Mutations at the interface of a minibinder and ferrous iron transport protein A

The binder covers a surface of strands and loops on ferrous iron transport protein A from Nocardioides, where valine, proline and aromatic side chains lie alongside arginines and histidines. The starting design is a 93-residue minibinder that meets this surface mainly through its second and third helices. All structures and binding effects described here are computed, and none is measured.

Target sequence: MDEGTVETVSIAQLEPGDVVTLPGVPGRCRIQVARSAVPGVVWLYVADAVTGVRRRGHVALPLHQDVTRHGAAPAPRGRAPEDT

Starting design: SKKELVKLVKKELKKAKAKKAKEIKKLFKELKAAGKSDDESLEIYNKLKKIYEKLIDEVIKKLKKEGVEASDDEIYYTAEEIIYEDAKEEMNQ

In silico complex, binder last:
Amino acid sequence: MDEGTVETVSIAQLEPGDVVTLPGVPGRCRIQVARSAVPGVVWLYVADAVTGVRRRGHVALPLHQDVTRHGAAPAPRGRAPEDT
Amino acid sequence: SKKELVKLVKKELKKAKAKKAKEIKKLFKELKAAGKSDDESLEIYNKLKKIYEKLIDEVIKKLKKEGVEASDDEIYYTAEEIIYEDAKEEMNQ
């Protein structure tokens, strides 16, 4: 379950594929789409991170809301292929 | 087909929205007036969201009663896309 770093991020920093814990939603979610039609409110479409089952509808959260992001890996491999 | 489902959902959603047209218009006006206040915008938006949830439930019941071959989830996702595009357009006016 604990796969690397756990960090606090705002909704505005979320990207598709991020695994998060959202207020009011049990379990860990994988972000599928994050988009906004109303300034200051983000619509999050998520699936359960374990089963992959899509949640019906969207979760609406304020843009400044802090959430927990799990397993975000830092930049990859210590050395780049351009090592001459 | 997906295009046929979108047409049906759009049609039925429009009918259902007509019952609440004044309240929906008022809430969009309030959203535009809220400016950049995230907490105020969320509070107003949650009222719209509850209205939309009820309207989508109505559309699902109607289409299932008419024998439309689509799951509840397919209808819901279709309606969500329509509502998102409508809200975007409304807020950009």
């Amino acid at each position: 379950m604990d796969e690397g770093t756990v960090e606090t991020v705002s909704i505005a920093q979320l990207e598709p594929g991020d695994v998060v814990t959202l207020p009011g939603v049990p379990g860990r979610c994988r972000i599928q789409v994050a988009r906004s039609a109303v300034p200051g409110v983000v619509w999050l479409y998520v699936a359960d991170a374990v089963t992959g089952v899509r949640r019906r509808g969207h979760v609406a959260l304020p843009l400044h809301q802090d959430v927990t992001r799990h397993g975000a890996a830092p930049a990859p491999r210590g050395r780049a292929p351009e090592d001459t | 087909s997906k295009k046929e489902l979108v047409k049906l959902v759009k049609k039925e959603l429009k009918k259902a929205k007509a019952k609440k047209a004044k309240e929906i218009k008022k809430l969009f006006k309030e959203l535009k007036a809220a400016g950049k206040s995230d907490d105020e915008s969320l509070e107003i938006y949650n009222k719209l969201k509850k209205i939309y949830e009820k309207l989508i439930d109505e559309v699902i019941k109607k289409l299932k009663k008419e024998g439309v071959e689509a799951s509840d989830d397919e209808i819901y996702y279709t309606a969500e896309e329509i509502i998102y595009e409508d809200a975007k357009e409304e807020m950009n006016q």

Each variant is made from the best design so far, called the working design, and compared with it.

(1) The binder receives arginine in place of Glu81, on helix 3, and the predicted outcome is a large decline in binding. Glu81 forms a salt bridge with target Arg35, whereas the arginine finds no stable partner, probably because the like charges repel. The bridge from binder Asp73 to target Arg56 also disappears.

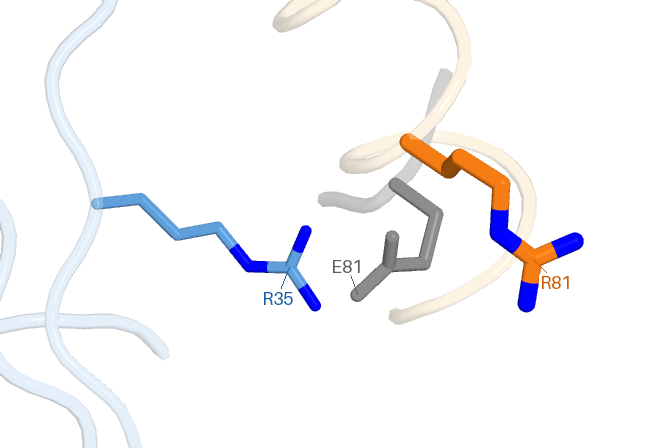
Arginine (orange) in place of binder Glu81 (gray), with target Arg35 in blue. Throughout, dashed lines are the polar contacts of just the one model drawn; the description keeps to bonds found in a majority of the models.

(2) A variant with isoleucine in place of binder Tyr45 and phenylalanine in place of Glu80 is set against the working design, and its predicted binding is far inferior. The tyrosine, on helix 2, lies against target Val38, Val41, Trp43 and Ala60 and hydrogen-bonds to His58. Glu80, on helix 3, bonds to His58 and the target's own Tyr45. Neither replacement side chain can hydrogen-bond, but the variant cannot be placed reliably, and the mutations' effects cannot be separated.

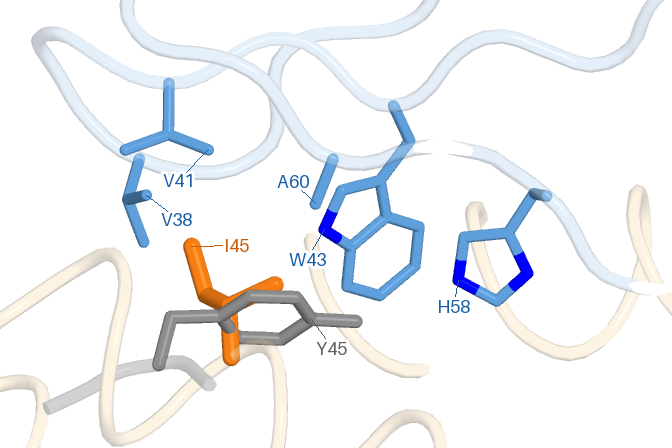
Isoleucine in place of binder Tyr45, with target Val38, Val41, Trp43, His58 and Ala60.

(3) With aspartate in place of Glu80, predicted binding moves upward. The shorter side chain keeps the hydrogen bonds to target Tyr45 and His58 and gives up contact with Gly57. It may hold the same acidic group with less flexibility, although the contacts alone do not explain the gain. Asp80 enters the working design.

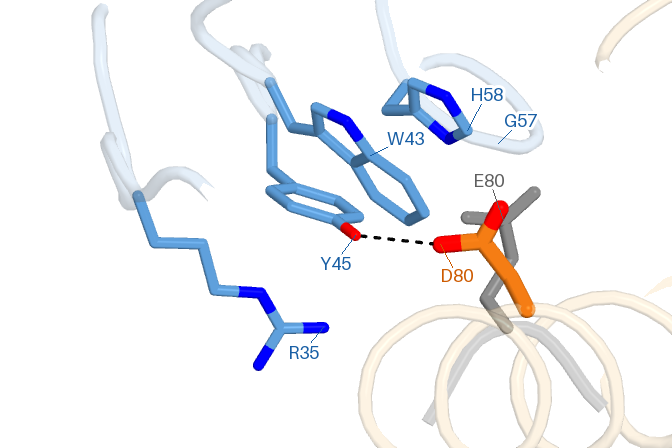
Aspartate in place of binder Glu80, with target Arg35, Trp43, Tyr45, Gly57 and His58.

(4) Serine in place of Asp38, on helix 2, is predicted to give a worse binder. A hydrogen bond to target His64 is exchanged for one to the Gly40 backbone, with packing against Gly40 and Pro62. Binder Asp80 also loses its bond to target His58 while gaining a salt bridge to Arg35. The new contacts apparently do not repay the losses.

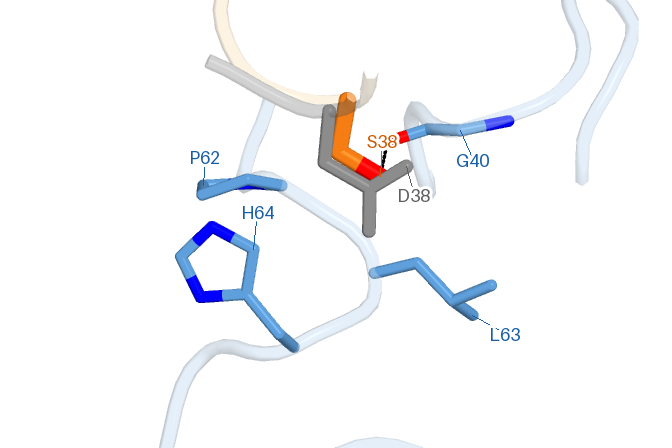
Serine in place of binder Asp38, with target Gly40, Pro62, Leu63 and His64.

(5) The variant assessed here has lysine in place of Ser41, on helix 2, and its computed binding is on par with that of the working design. Serine only grazes target Pro39 and Val41, while lysine hydrogen-bonds to the Pro39 backbone. Binder Tyr77 gains hydrogen bonds too, but Asp80 loses its bond to target His58, so the changes may cancel. Ser41 stays.

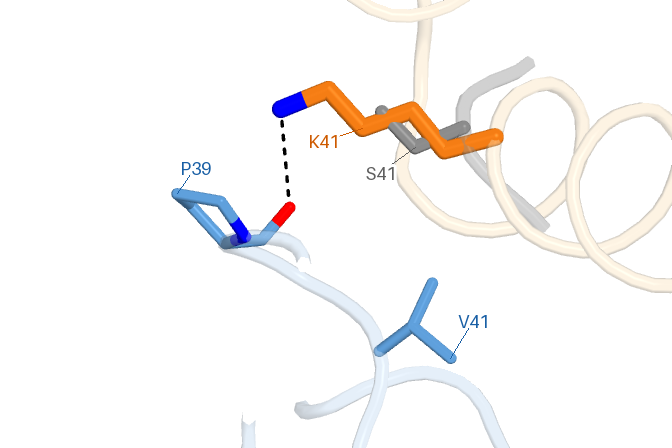
Lysine in place of binder Ser41, with target Pro39 and Val41.

(6) Lysine is introduced in place of Glu81, and the modelled outcome is a steep decline in binding. The salt bridge with target Arg35 vanishes and no other contact changes. Together with the arginine variant, this suggests that a positive charge is poorly tolerated opposite Arg35.

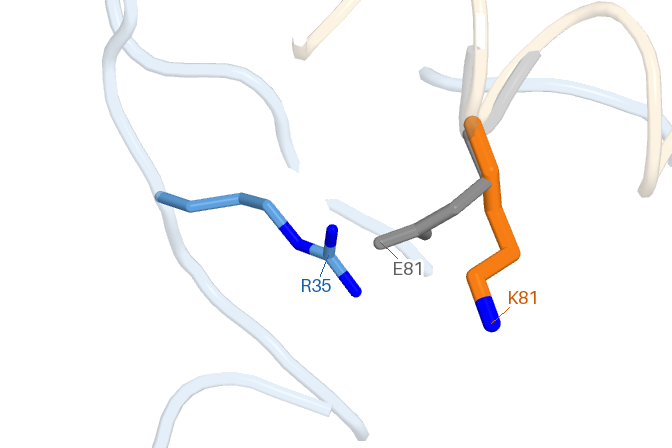
Lysine in place of binder Glu81, with target Arg35.

(7) Compared with the working design, a variant with leucines in place of Asp72 and Tyr76, on helix 3, has far inferior predicted binding. Position 72 loses a marginal contact with target Arg56, and Leu76 touches Arg56 but not Gly57, which the tyrosine also covers. The salt bridge to Arg56 shifts from binder Asp73 to Asp57. Removing an acid and an aromatic ring near this arginine plausibly unsettles the site, but neither mutation is isolated.

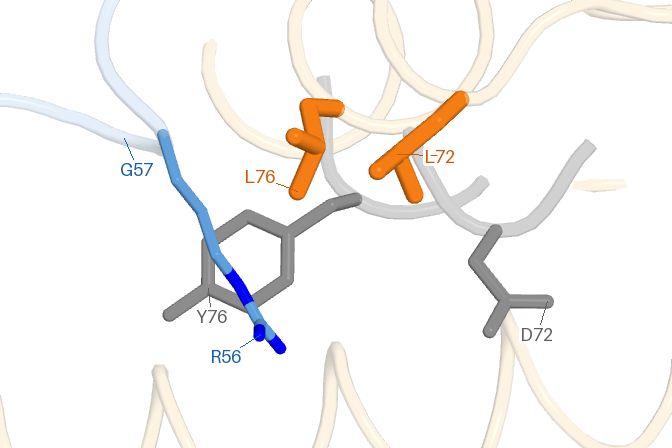
Leucines in place of binder Asp72 and Tyr76, with target Arg56 and Gly57.

(8) With valine in place of Lys49, on helix 2, predicted binding moves sharply downward. The lysine rests against target His58 and Ala60. Valine may be too short to reach them and is less suited to a helix, but the modelled complex is too uncertain to show its contacts.

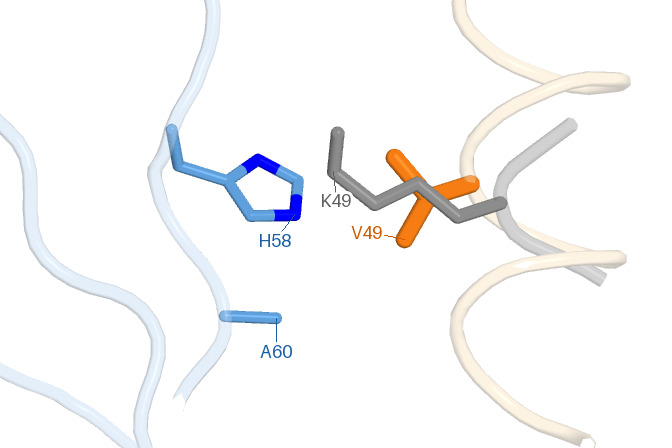
Valine in place of binder Lys49, with target His58 and Ala60.

(9) Leucine in place of Tyr84, on helix 3, is expected to give a much worse binder. The tyrosine lies across target Arg35, Ser36, Ala37 and Trp43 and hydrogen-bonds to the Ser36 backbone. Leucine loses Ser36 entirely, and the bridge from binder Glu81 to Arg35 breaks. The flat ring may help position that arginine for its acidic partner.

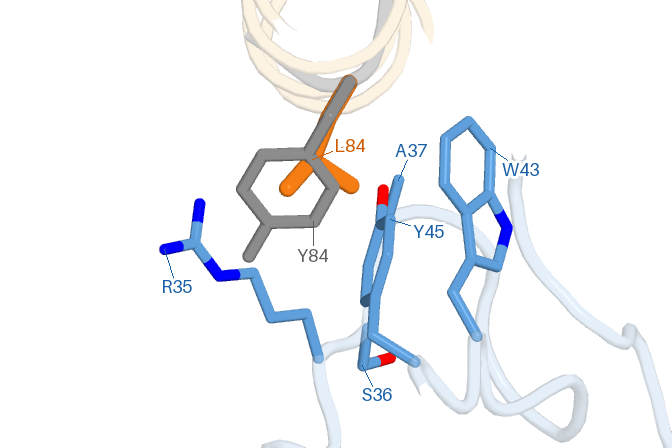
Leucine in place of binder Tyr84, with target Arg35, Ser36, Ala37, Trp43 and Tyr45.

(10) For the variant with isoleucine in place of Ser41, computed binding is weaker than that of the working design. Despite its hydrophobic bulk, isoleucine only brushes target Val38, Pro39 and Val41. Binder Tyr45 gains contacts with target Val38 and Trp43, but binder Lys49 leaves target Ala60 and Asp80 loses its bond to target His58, suggesting an unfavorable shift of the interface.

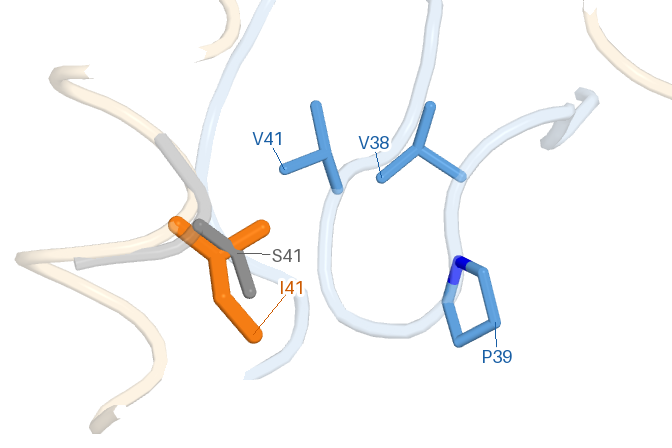
Isoleucine in place of binder Ser41, with target Val38, Pro39 and Val41.

(11) The binder receives methionine in place of Leu42, on helix 2, and the predicted outcome is essentially no change. Both side chains sit against target Val41, Ala60, Leu61 and Pro62, a patch that appears to accept different nonpolar shapes. The mutation is not carried forward.

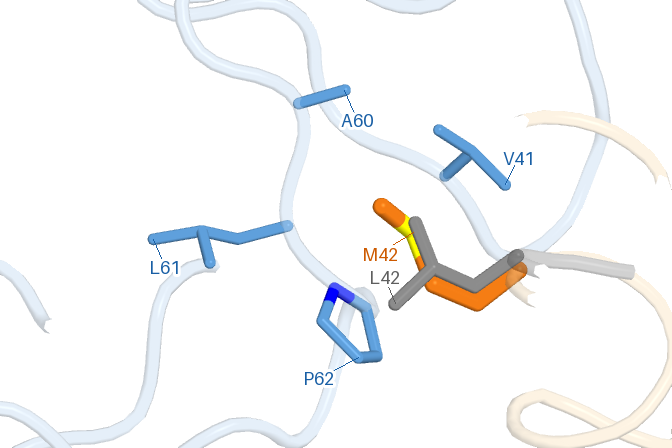
Methionine in place of binder Leu42, with target Val41, Ala60, Leu61 and Pro62.

(12) A variant with serine in place of Asp38 and phenylalanine in place of Tyr84 is set against the working design, and its modelled binding is inferior. Serine again trades target His64 for Gly40 and Pro62, and binder Asp80 again loses its bond to target His58. Phenylalanine preserves the ring's packing but cannot bond to target Ser36. Because the serine alone causes a decline, the cost of the missing hydroxyl, if any, is unclear.

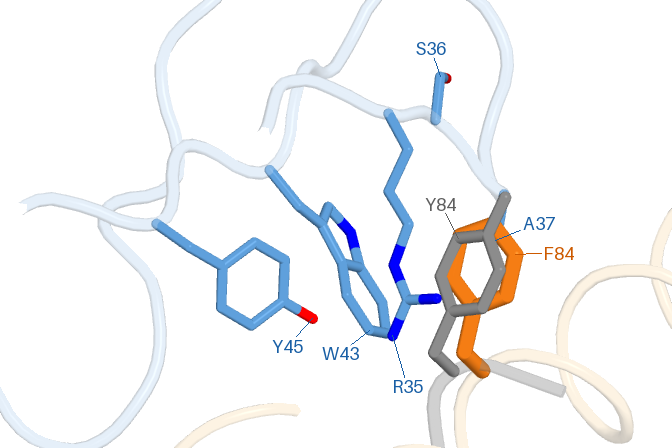
Phenylalanine in place of binder Tyr84, with target Arg35, Ser36, Ala37, Trp43 and Tyr45.

(13) With leucine in place of Tyr76 and serine in place of Tyr77, on helix 3, predicted binding moves downward. Leu76 keeps target Arg56 but loses Gly57, and Ser77 does not maintain the tyrosine's contact with Arg54. Reduced coverage of this target loop is a likely cause, though each mutation's share is unknown.

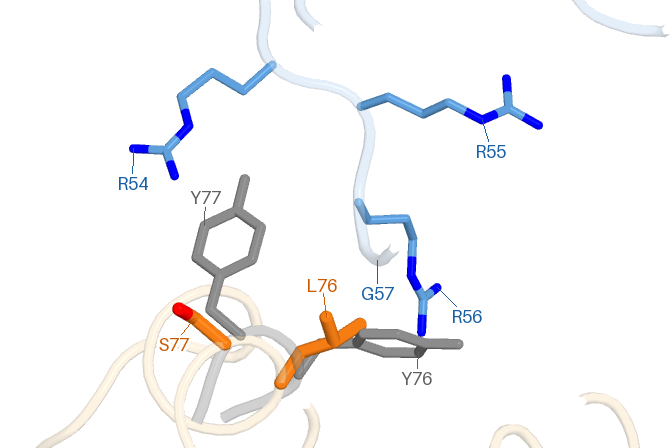
Leucine and serine in place of binder Tyr76 and Tyr77, with target Arg54, Arg55, Arg56 and Gly57.

(14) Leucine in place of Asp80, together with valine in place of Tyr84, is predicted to give a much worse binder. The pair removes the groups that hydrogen-bond to target Tyr45, His58 and Ser36, along with the ring covering Arg35 and Trp43. No dependable binding arrangement emerges, so the new contacts are unknown.

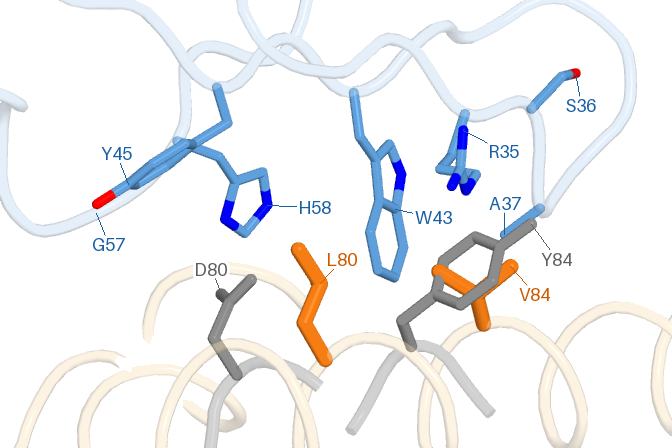
Leucine and valine in place of binder Asp80 and Tyr84, with target Arg35, Ser36, Trp43, Tyr45 and His58.

(15) The variant assessed here has valine in place of Leu42 and aspartate in place of Tyr77, and its computed binding is stronger than that of the working design. Valine keeps target Val41, Leu61 and Pro62 but releases Ala60. Aspartate only skims target Arg54 and Gly57, whereas tyrosine rests against Arg54. Its charge may suit this arginine-rich loop, but the contacts do not explain the gain, and neither mutation can be credited alone. Both enter the working design.

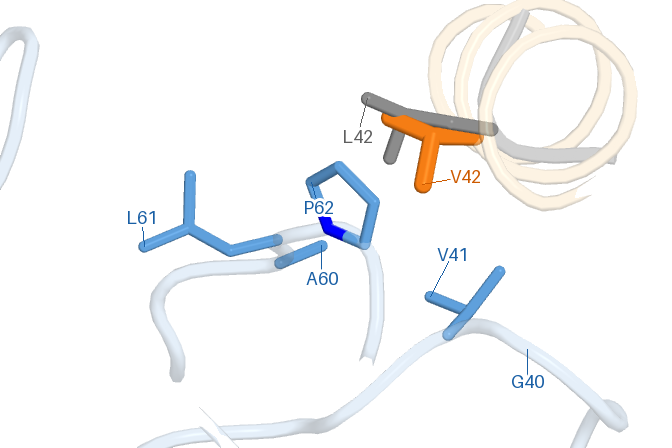
Valine in place of binder Leu42, with target Gly40, Val41, Ala60, Leu61 and Pro62.

(16) Serine is introduced in place of Asp38 in the updated working design, and the predicted outcome is no appreciable change. It again bonds to the target Gly40 backbone and touches Gly40 and Pro62. Here Asp38 only rests against Gly40, with no bond to His64 to lose, which may explain the difference from variant 4. Asp38 stays.

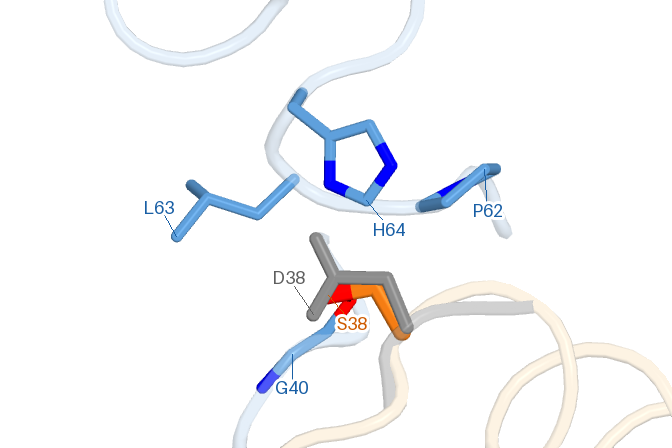
Serine in place of binder Asp38, with target Gly40, Pro62, Leu63 and His64.

(17) Against the working design, a variant with glutamate in place of Tyr84 has far inferior predicted binding. Glutamate touches target Arg35 and Trp43 and forms a salt bridge with Arg35, but binder Glu81 loses its own. The mutation thus appears merely to relocate a charge pair while giving up target Ser36 and Ala37.

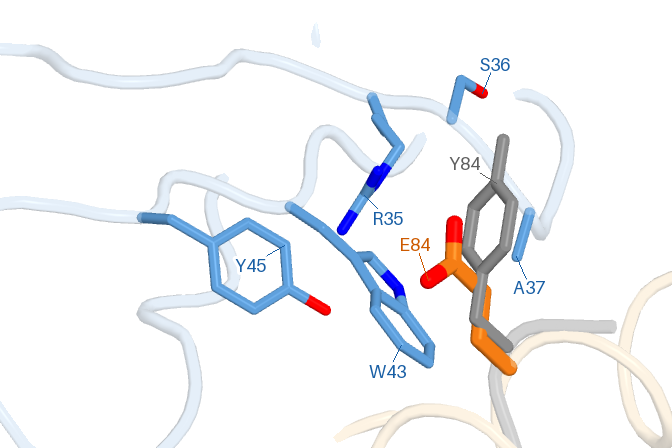
Glutamate in place of binder Tyr84, with target Arg35, Ser36, Ala37, Trp43 and Tyr45.

(18) With asparagine in place of Asp38 and aspartate in place of Met91, predicted binding moves sharply downward. Asn38 makes only glancing contact with target Gly40, Pro62, Leu63 and His64. At the end of helix 3, Met91 lies against target Val38, whereas Asp91 meets Pro39. A charge probably suits this nonpolar loop poorly, although either mutation could contribute.

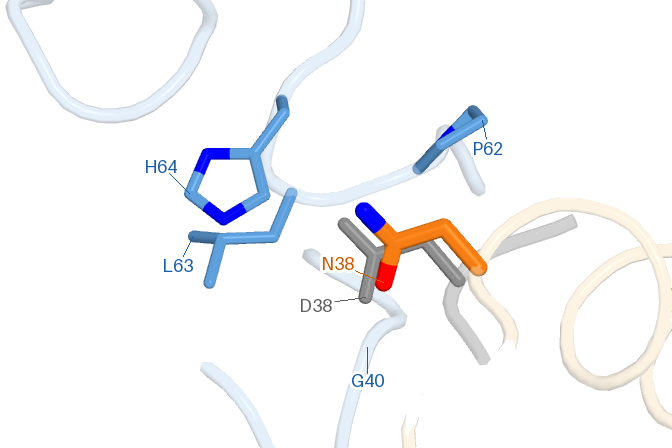
Asparagine in place of binder Asp38, with target Gly40, Pro62, Leu63 and His64.

The best design overall is variant 15, with valine in place of Leu42, aspartate in place of Tyr77 and aspartate in place of Glu80. Its predicted binding is far better than that of the starting design, and its interface is modelled with confidence.

Final design: SKKELVKLVKKELKKAKAKKAKEIKKLFKELKAAGKSDDESVEIYNKLKKIYEKLIDEVIKKLKKEGVEASDDEIYDTADEIIYEDAKEEMNQ

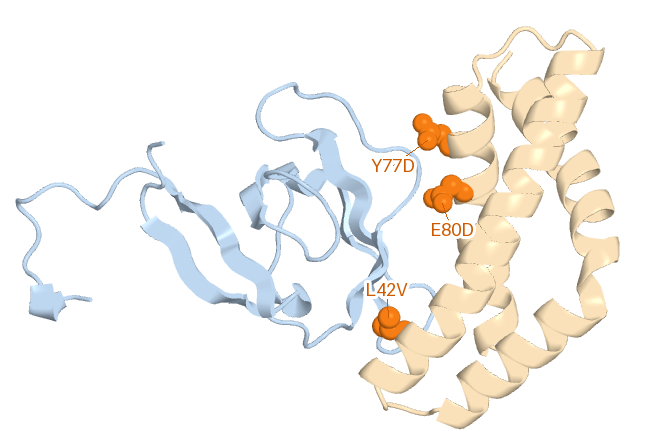
The final complex, with the target in pale blue, the binder in pale orange and the side chains that differ from the start as orange spheres.

On helix 3, the predictions favor acidic and aromatic side chains. Binder Glu81 pairs with target Arg35, Asp73 pairs with target Arg56, and a short acid at position 80 bonds to target Tyr45 and His58. Position 84 favors an aromatic ring against target Arg35 and Trp43. Binder Tyr76 and Met91 also appear worth keeping, although the evidence comes only from paired mutations.

On helix 2, the predictions favor a nonpolar residue at position 42, with valine best when accompanied by Asp77, and retention of Tyr45 and Lys49 against target His58. Larger residues at binder position 41 bring no benefit, and the effect of serine at 38 depends on the surrounding design. The clearest choices to avoid in the binder are a positive charge at 81, leucine or glutamate at 84, and valine at 49, each of which alone causes a large predicted loss of binding.